Interviewer: An isoleucine in a surface loop marks this site on the target, a DNA-binding response regulator from Flavobacteriaceae.

The target sequence is: MPQKNNLHIIIAEDDNDDADVIFETFNQNPNFGKVSLVANGEELLNYLKDTANESPDVILTDINMPIVDGIEALQQILNNSDLKDIPCFVYSTSINPSYKEKCDDLGVKAYLIKPYSFEAFAEIPKTILSIIQA

The starting nanobody is: QVQLQESGGGLVQAGGSLRLSCTTSGFTDSNYVISWFRQAPGEEREFVGAILSTDSRTDYADSVKGRFTISRDNAKNTFYLQMNSLKTEDTAVYYCARDPGPFLRKGYDVWGQGTQVTVSS

Structure prediction before any mutation:
């Protein structure tokens, strides 16, 4: 049997520095065998709708992104019968509960607070795994 | 057992200032959000502002941004809501509440009993 999980996560993040950090964070975690990055909600939706792409096991998105933001993308994903069963997560710097409440109403699995320190980013994959494997 | 108690409410003239306190007890975790809400008679509860325990970042409702400030005093286990430039529409019962982490969960695990703020014209 494989000694590590082979999870595929897709991450939507428009900030290059945040994208580099979050990519490396998941790439270093042995439970994630494939990490895909997209820059906005439109790219996320296009990836998921393209039948040539392997369906991810997990979606993680920032909220504030250009073109199509994270909430708009999640609305389309979670209302789509082919996509709605993929566990969706949000991460954001905002602690305003209106975003959290909106995410909960959509069926997002968790609203994660984006940390300011590099060391704290390692908690994001651990939190996602704990929720998926519950 | 986390407990929250608000204090500092009262009657104040429009344009004035008031500082509310949210005293905490039973701390077992270091990662949580303290949020302030308010409710006027016949109205739904309204978010006012919040502070994250780990780095003290804050966020505010648009209706109070620039007038209200949240801070903390760890030595006193207390969070403060400083309310400046008060308006009659700020009249409400003010509550503090704890969100026990960054996870998406409905509700807050602890609420205070509330403190009345009345702003007269």
């Amino acid at each position: 049997m494989p000694q590590k999980n082979n999870l595929h996560i897709i991450i939507a993040e428009d900030d290059n520095d945040d994208a580099d950090v979050i990519f490396e964070t998941f790439n270093q975690n042995p439970n994630f065998g494939k990490v895909s990055l997209v820059a906005n909600g439109e790219e996320l939706l296009n990836y998921l709708k393209d039948t040539a792409n392997e369906s991810p096991d997990v979606i993680l998105t920032d909220i504030n992104m250009p073109i199509v933001d994270g909430i708009e993308a999640l609305q389309q994903i979670l209302n789509n019968s082919d996509l709605k069963d993929i566990p969706c997560f949000v991460y954001s710097t905002s602690i305003n509960p209106s975003y959290k409440e909106k995410c909960d109403d959509l069926g997002v699995k968790a609203y994660l607070i984006k940390p300011y320190s590099f060391e704290a980013f390692a908690e994001i994959p651990k939190t996602i795994l704990s929720i998926i494997q519950a | 057992q986390v407990q929250l108690q608000e204090s500092g409410g009262g009657l104040v003239q429009a344009g004035g200032s008031l500082r509310l306190s949210c005293t905490t007890s039973g701390f077992t975790d270091s990662n949580y959000v303290i949020s302030w809400f308010r409710q006027a008679p016949g109205e739904e509860r309204e978010f006012v502002g919040a502070i994250l325990s780990t780095d003290s970042r804050t966020d505010y409702a648009d209706s109070v941004k620039g007038r209200f400030t949240i801070s903390r005093d760890n030595a006193k286990n207390t969070f403060y809501l400083q309310m400046n430039s008060l308006k009659t529409e700020d009249t409400a019962v003010y509550y503090c509440a704890r969100d026990p982490g960054p996870f998406l969960r409905k509700g807050y695990d602890v609420w205070g009993q509330g403190t009345q703020v009345t702003v007269s014209s």

How do they meet?

Designer: That residue is target Ile95, touched by Ala50, Leu52 and Arg57 of the binder's CDR2 loop. The binder's CDR3 loop lies against the target strand carrying Tyr111, Leu112 and Ile113, and reaches the neighbouring helices. All structures and binding outcomes here are computed predictions, not measurements.

Interviewer: The first step is Ile51Leu/Leu52His in CDR2. Ile51 grazes target Ile95, while Leu52 rests on target Ile95 and Ile113. Is the variant predicted to be a stronger binder than the parent sequence?

Designer: No, weaker. It has no reliable modelled pose. A polar histidine may suit those isoleucines poorly, but the two substitutions aren't separated.

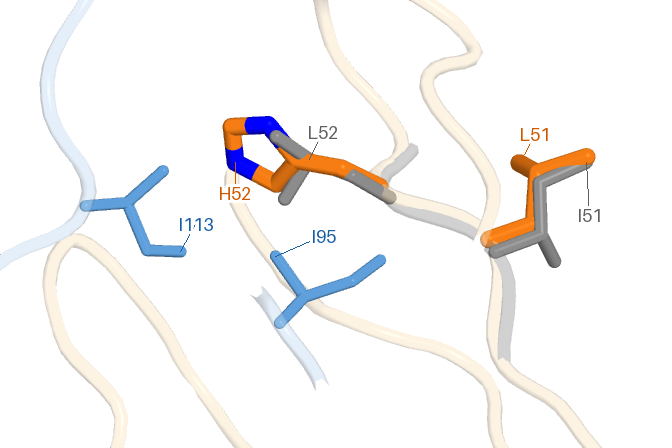
Ile51Leu/Leu52His near target Ile95 and Ile113, with old side chains gray, new ones orange and target residues blue. Here and below, any dashes link polar atoms that lie close in one sampled model; only those that persist from model to model count as bonds in the text.

Interviewer: Val33Ile changes a CDR1 residue with no consistent target contact. Does predicted binding drop?

Designer: No, it climbs, and Val33Ile joins the parent sequence. Ile33 reaches target Ile95, although binder Phe103 leaves target Ile131. The extra carbon probably closes a small hydrophobic gap.

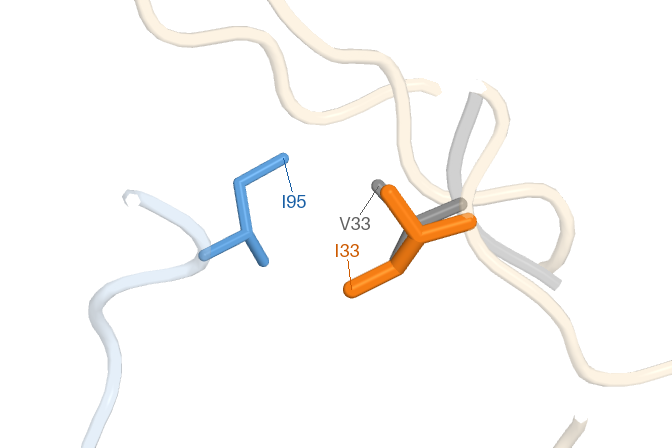
Val33Ile beside target Ile95.

Interviewer: In this parent, CDR3's Phe103 lies against target Ile113. Is Phe103Arg expected to bind more tightly?

Designer: No, less tightly. Arginine finds no lasting partner, though binder Pro102 now meets target Leu112. Losing the ring's hydrophobic contact is the likely cost.

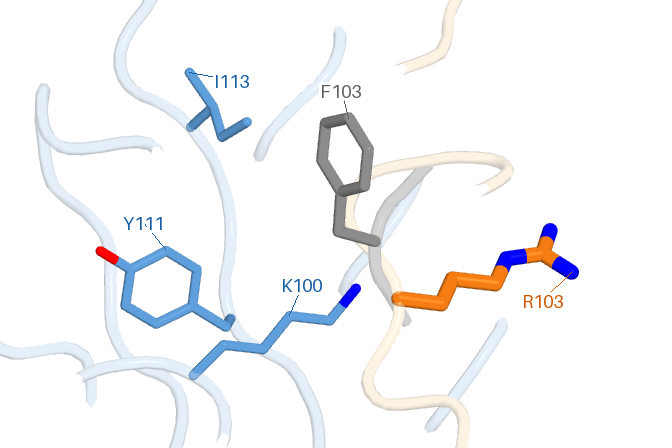
Phe103Arg with target Lys100, Tyr111 and Ile113.

Interviewer: Pro102Met/Tyr108Asn changes CDR3 residues that brush target Thr127 and Pro97, respectively. Would the modelled variant outcompete the parent sequence?

Designer: No, plausibly it would lose. Met102 contacts target Leu112 and Ile113, and binder Ile33 also reaches Ile113, but Asn108 holds nothing steadily. The added contacts don't explain the decline, and either substitution could be responsible.

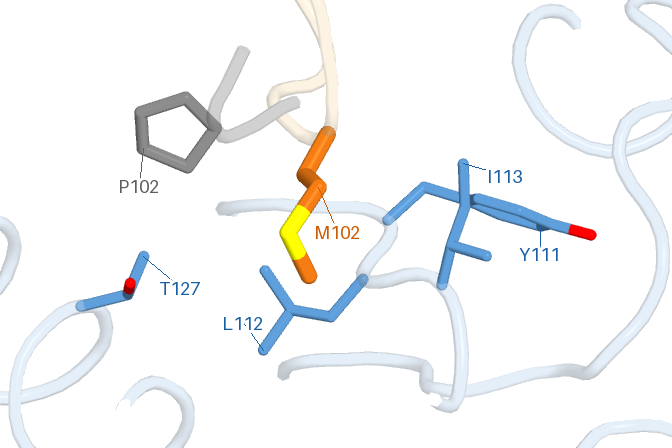
Pro102Met with target Tyr111, Leu112, Ile113 and Thr127.

Interviewer: Binder Phe103 touches target Ile113, and binder Leu104 sits against target Ala110, Thr127 and Ile131. Say whether Phe103Thr/Leu104Ile raises predicted binding.

Designer: It doesn't; it lowers it. Thr103 meets target Leu112, and the backbone of Ile104 hydrogen-bonds to target Lys100. Those contacts apparently fail to replace the earlier hydrophobic packing.

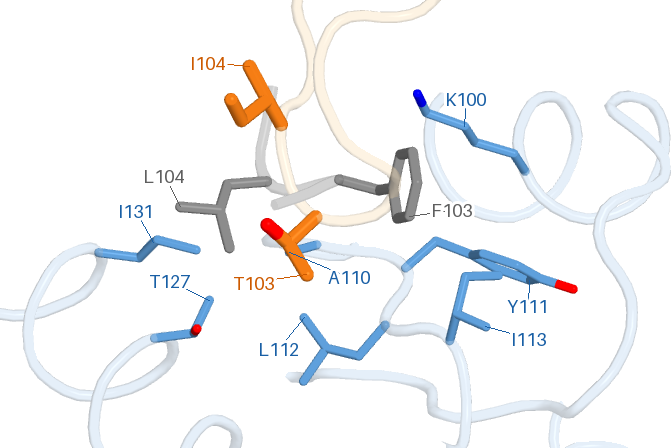
Phe103Thr/Leu104Ile among target Lys100, Ala110, Leu112, Ile113, Thr127 and Ile131.

Interviewer: CDR2's Arg57 hydrogen-bonds to the target backbone at Thr93 and Lys114 and leans on target Tyr116. Is Arg57Ile predicted to reinforce the interaction?

Designer: No, to undermine it severely, leaving no dependable pose. An isoleucine side chain lacks arginine's reach and cannot donate hydrogen bonds to backbone carbonyls, so an anchor is probably lost.

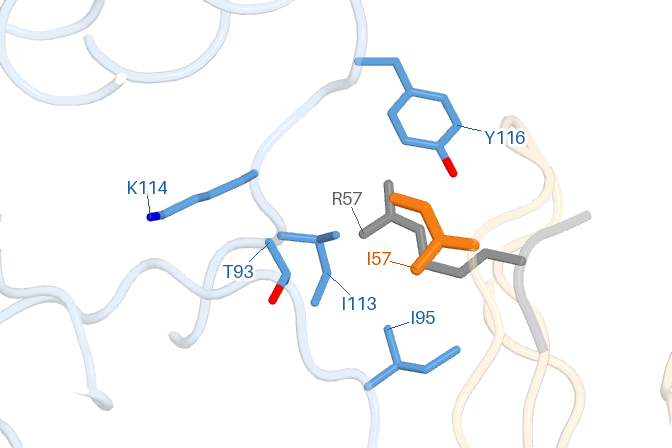
Arg57Ile with target Thr93, Ile95, Lys114 and Tyr116.

Interviewer: Nearby, binder Asp55 also rests against target Tyr116. Is Asp55Ala a stronger binder in the predictions?

Designer: No, weaker. Alanine loses that contact, perhaps because it is too short. Binder Arg57, Asp59 and Phe103 gain contacts with target Thr93, Ile95 and Leu112, respectively, but these don't appear to compensate.

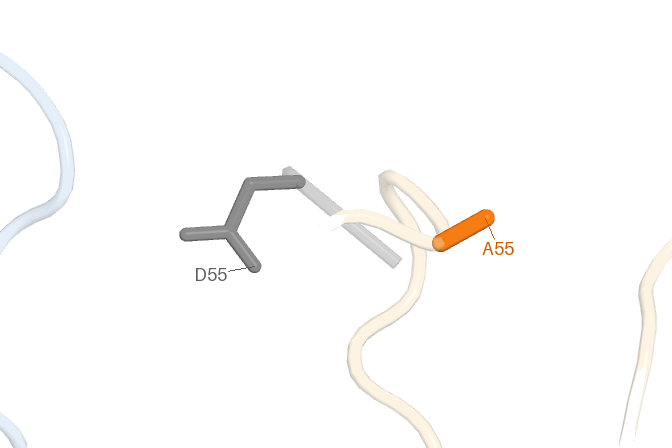
Asp55Ala, with the old binder laid onto the new pose.

Interviewer: Pro102Leu/Arg105Leu alters CDR3, where Pro102 skims target Thr127 and Arg105 skims target Lys100. Does computed binding drop?

Designer: No, it climbs, and both substitutions are carried forward. Leu105 nestles among target Ile95, Lys100, Tyr111 and Ile113, making a backbone-to-backbone hydrogen bond with Tyr111. Binder Phe37 and Tyr108 settle on target Pro97, and binder Asp59 bonds to target Ile95's backbone. Leu102 has no stable contact, so Leu105 filling a largely hydrophobic patch is the likelier explanation, though it isn't tested alone.

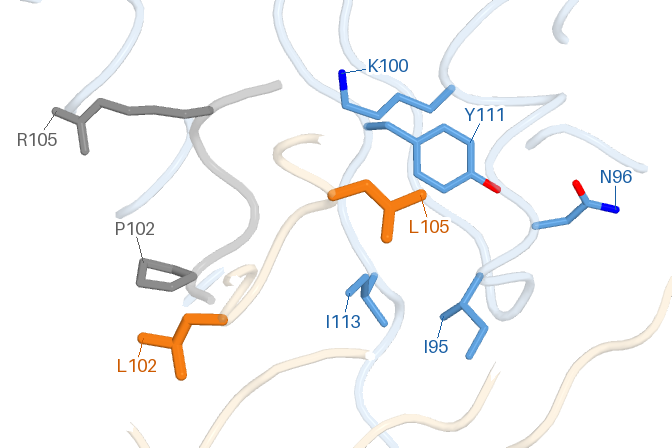
Pro102Leu/Arg105Leu with target Ile95, Lys100, Tyr111 and Ile113.

Interviewer: Now Thr54Gly/Phe103Asp. CDR2's Thr54 has no regular partner, while Phe103 now touches target Glu123 and pairs backbones with target Ile113. Is the variant predicted to bind more tightly?

Designer: No, about as tightly, so the parent sequence stays. Gly54 remains unengaged. Asp103 keeps the backbone bond and hydrogen-bonds to target Thr127, but sits near the negative charge of target Glu123. Gain and repulsion may cancel.

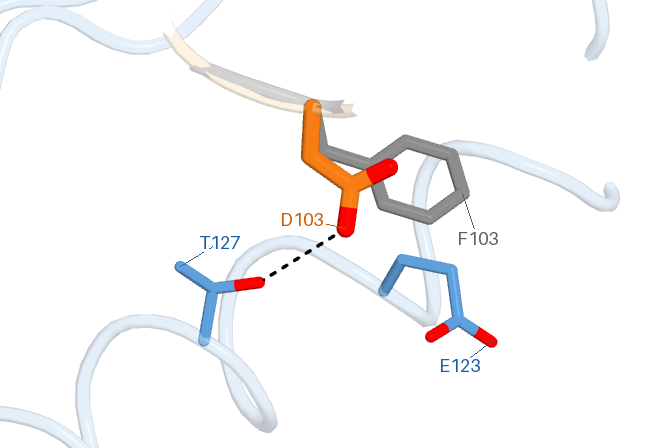
Phe103Asp near target Glu123 and Thr127.

Interviewer: Gly101Tyr/Phe103Asp replaces that same phenylalanine along with a CDR3 glycine lacking steady contacts. Would you expect it to outcompete the parent sequence?

Designer: No, it is predicted to lose heavily. Tyr101 lands on target Ile113 and Asp103 disengages. Despite gains elsewhere, including a salt bridge from binder Asp99 to target Lys100, binder Leu105 loses target Ile95 and binder Phe37 loses target Pro97. A bulky ring replacing flexible glycine may distort the loop.

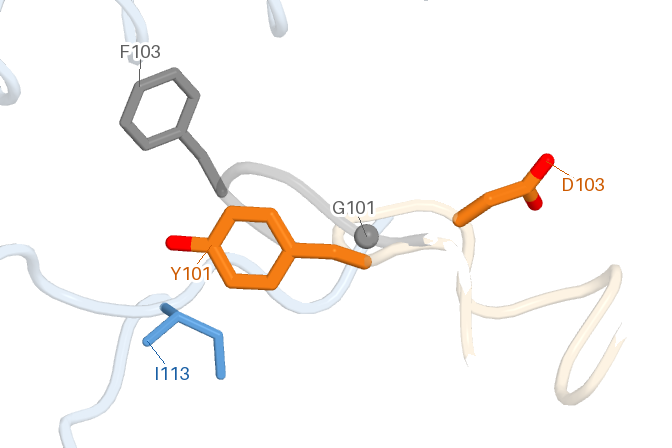
Gly101Tyr/Phe103Asp beside target Ile113.

Interviewer: Binder Ile33 covers target Ile95, and binder Leu104 now contacts target Leu112. Is Ile33Arg/Leu104Lys likely to reinforce the modelled interaction?

Designer: No, likely to undermine it greatly. No convincing pose emerges. Both substitutions put charge where hydrocarbon side chains met, which is probably costly, though their shares are unknown.

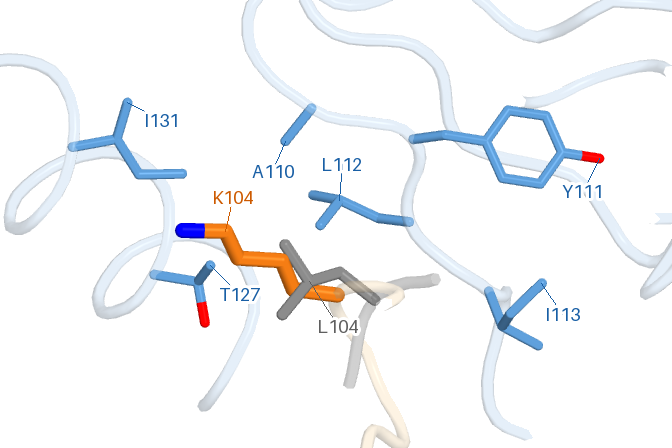
Leu104Lys with target Ala110, Leu112, Thr127 and Ile131.

Interviewer: CDR2's Asp59 hydrogen-bonds to target Ser94 and the backbone of target Ile95 and Asn96, while binder Leu104 touches target Leu112. Say whether Asp59Leu/Leu104Met raises predicted binding.

Designer: It doesn't; it lowers it sharply, and the binder can't be placed with confidence. Leucine cannot reproduce the carboxylate's hydrogen bonds, which I suspect matters most, but methionine may contribute.

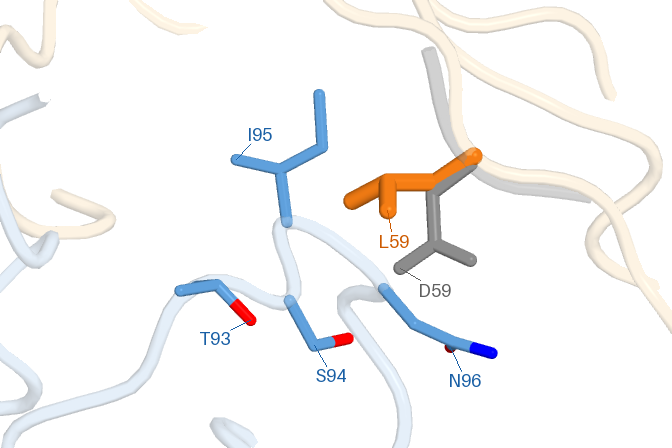
Asp59Leu with target Thr93, Ser94, Ile95 and Asn96.

Interviewer: Phe103Tyr/Leu105Lys changes the residues paired with the backbone of target Ile113 and Tyr111. Is this a stronger predicted binder?

Designer: No, far weaker. Tyr103 moves to target Leu112 and Thr127, Lys105 turns to target Asp104, and both backbone bonds disappear. Lysine's charge plausibly keeps it out of the hydrophobic patch, disturbing the loop.

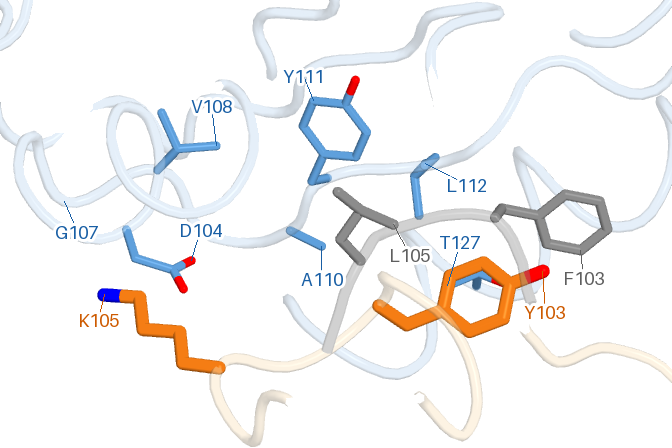
Phe103Tyr/Leu105Lys with target Asp104, Tyr111, Leu112 and Thr127.

Interviewer: Consider Ser53Thr/Phe103Asp. CDR2's Ser53 has no persistent contact, and Phe103 touches target Glu123 while bonding to target Ile113's backbone. Does predicted binding drop?

Designer: No, it climbs, and both enter the parent sequence. Asp103 retains the backbone bond, Thr53 makes no steady contact, and binder Arg57 and Asp59 close against target Ile95. Threonine might subtly reshape CDR2, but Phe103Asp fares differently with each partner, so neither substitution earns the credit alone.

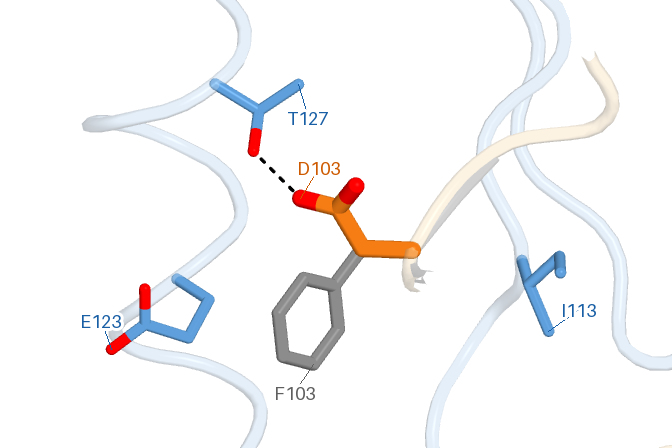
Phe103Asp with target Ile113, Glu123 and Thr127.

Interviewer: Binder Asp103 holds that backbone bond, and binder Leu105 occupies the patch around target Tyr111. Is Asp103Tyr/Leu105Lys expected to bind more tightly?

Designer: No, much less tightly. Tyr103 meets target Ile131, while Lys105 only grazes target Asp104. The strand pairing goes, as do binder Asp59's bonds to the target backbone. Again, charge at binder position 105 seems poorly tolerated.

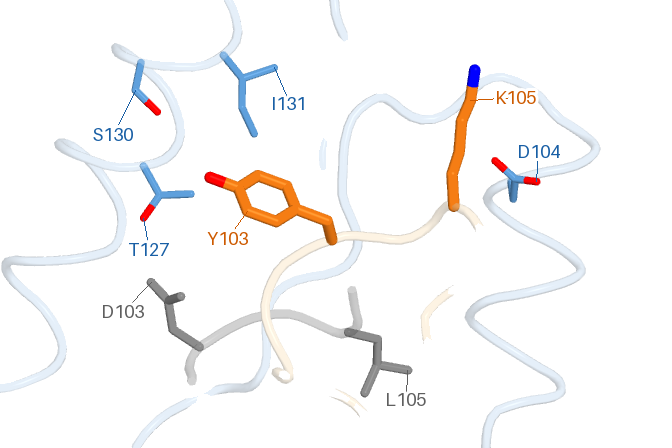
Asp103Tyr/Leu105Lys with target Asp104, Thr127, Ser130 and Ile131.

Interviewer: CDR2's Ala50 sits against target Ile95. Would Ala50Gln outcompete the parent sequence in the predictions?

Designer: No, plausibly it would lose by a wide margin. There is no trustworthy pose to inspect, but a space suited to a methyl group probably can't accommodate a longer, polar side chain.

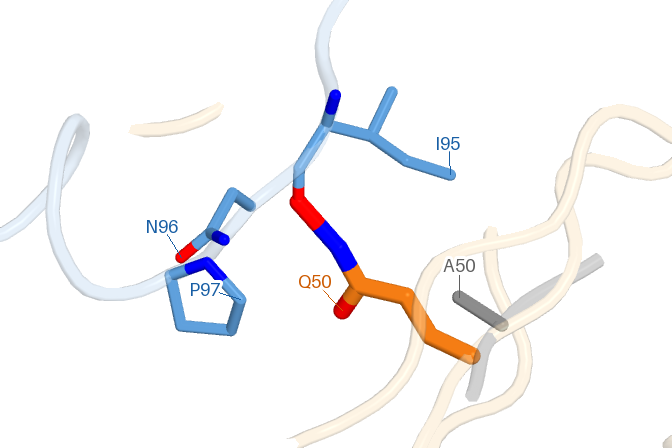
Ala50Gln beside target Ile95, Asn96 and Pro97.

Interviewer: Asp103Phe/Leu105Arg restores the starting residues at the positions bonded to target Ile113 and Tyr111. Say whether that raises computed binding.

Designer: It doesn't; it lowers it greatly. The pose shifts, with Phe103 against target Thr127 and Ile131, and Arg105 merely brushing target Lys100, Asp104, Gly107 and Val108. An earlier parent keeps both backbone bonds with Phe103, so arginine is the likelier cause.

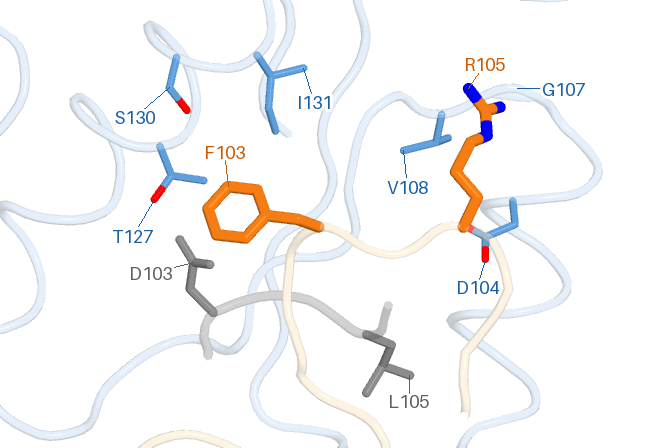
Asp103Phe/Leu105Arg with target Asp104, Gly107, Val108, Thr127 and Ile131.

Interviewer: Binder Leu104 lies on target Leu112, and binder Leu105 among target Ile95, Lys100, Tyr111 and Ile113. Is Leu104Ile/Leu105Glu predicted to reinforce the interaction?

Designer: No, to undermine it badly. Ile104 makes only glancing contacts, Glu105 has no steady partner, and binder Asp103 loses its bond to target Ile113. Negative charge seems no more welcome than positive, even near target Lys100, although isoleucine's branching may also hurt.

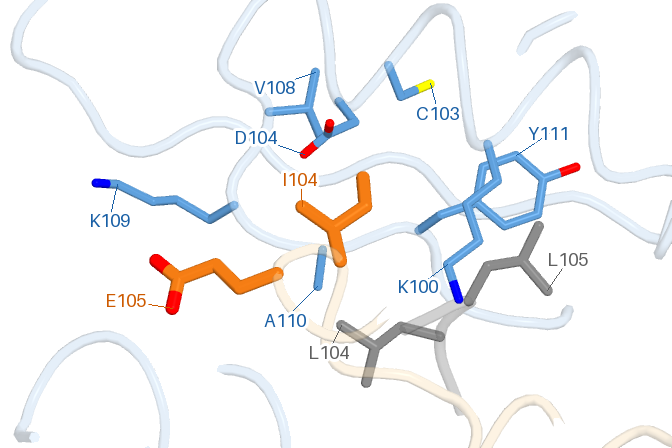
Leu104Ile/Leu105Glu with target Lys100, Asp104, Lys109, Ala110 and Tyr111.

Interviewer: Which design comes out best?

Designer: The one carrying Val33Ile/Ser53Thr/Pro102Leu/Phe103Asp/Arg105Leu. It is predicted to bind far better than the start, with a confidently modelled interface.

Its sequence is: QVQLQESGGGLVQAGGSLRLSCTTSGFTDSNYIISWFRQAPGEEREFVGAILTTDSRTDYADSVKGRFTISRDNAKNTFYLQMNSLKTEDTAVYYCARDPGLDLLKGYDVWGQGTQVTVSS

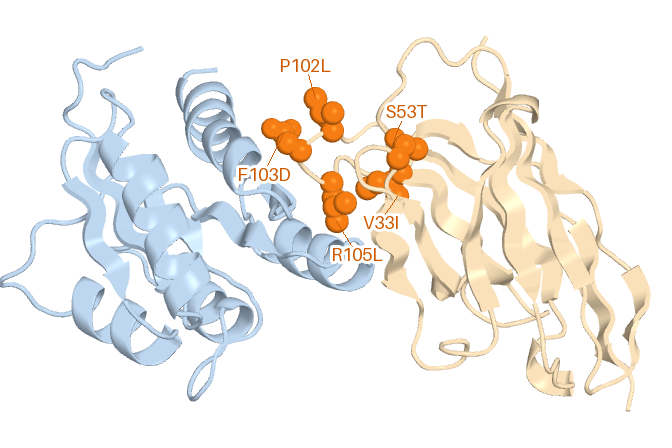
The whole final complex, with the target pale blue, the binder pale orange and side chains that differ from the start as orange spheres.

Interviewer: What does this target want from a binder?

Designer: The predictions favor surrounding target Ile95 with nonpolar binder side chains: isoleucine at 33, a small alanine at 50 and leucine at 105. They favor CDR3 pairing with the target strand through the backbones of binder positions 103 and 105, with Leu104 between them on target Leu112. Either phenylalanine or aspartate at 103 can support that pairing.

Around this core, they favor keeping binder Arg57 and Asp59 for hydrogen bonds to the target's loops, Asp55 against target Tyr116, and the binder's aromatic Phe37, Phe47 and Tyr108 around target Pro97. They disfavor removing the side-chain contacts of Arg57 or Asp55, and placing glutamine at binder position 50 or arginine at 103. On the less direct evidence of paired substitutions, they also argue against a nonpolar residue at binder position 59, bulk at 101, and charge at 33, 104 or, most consistently, 105.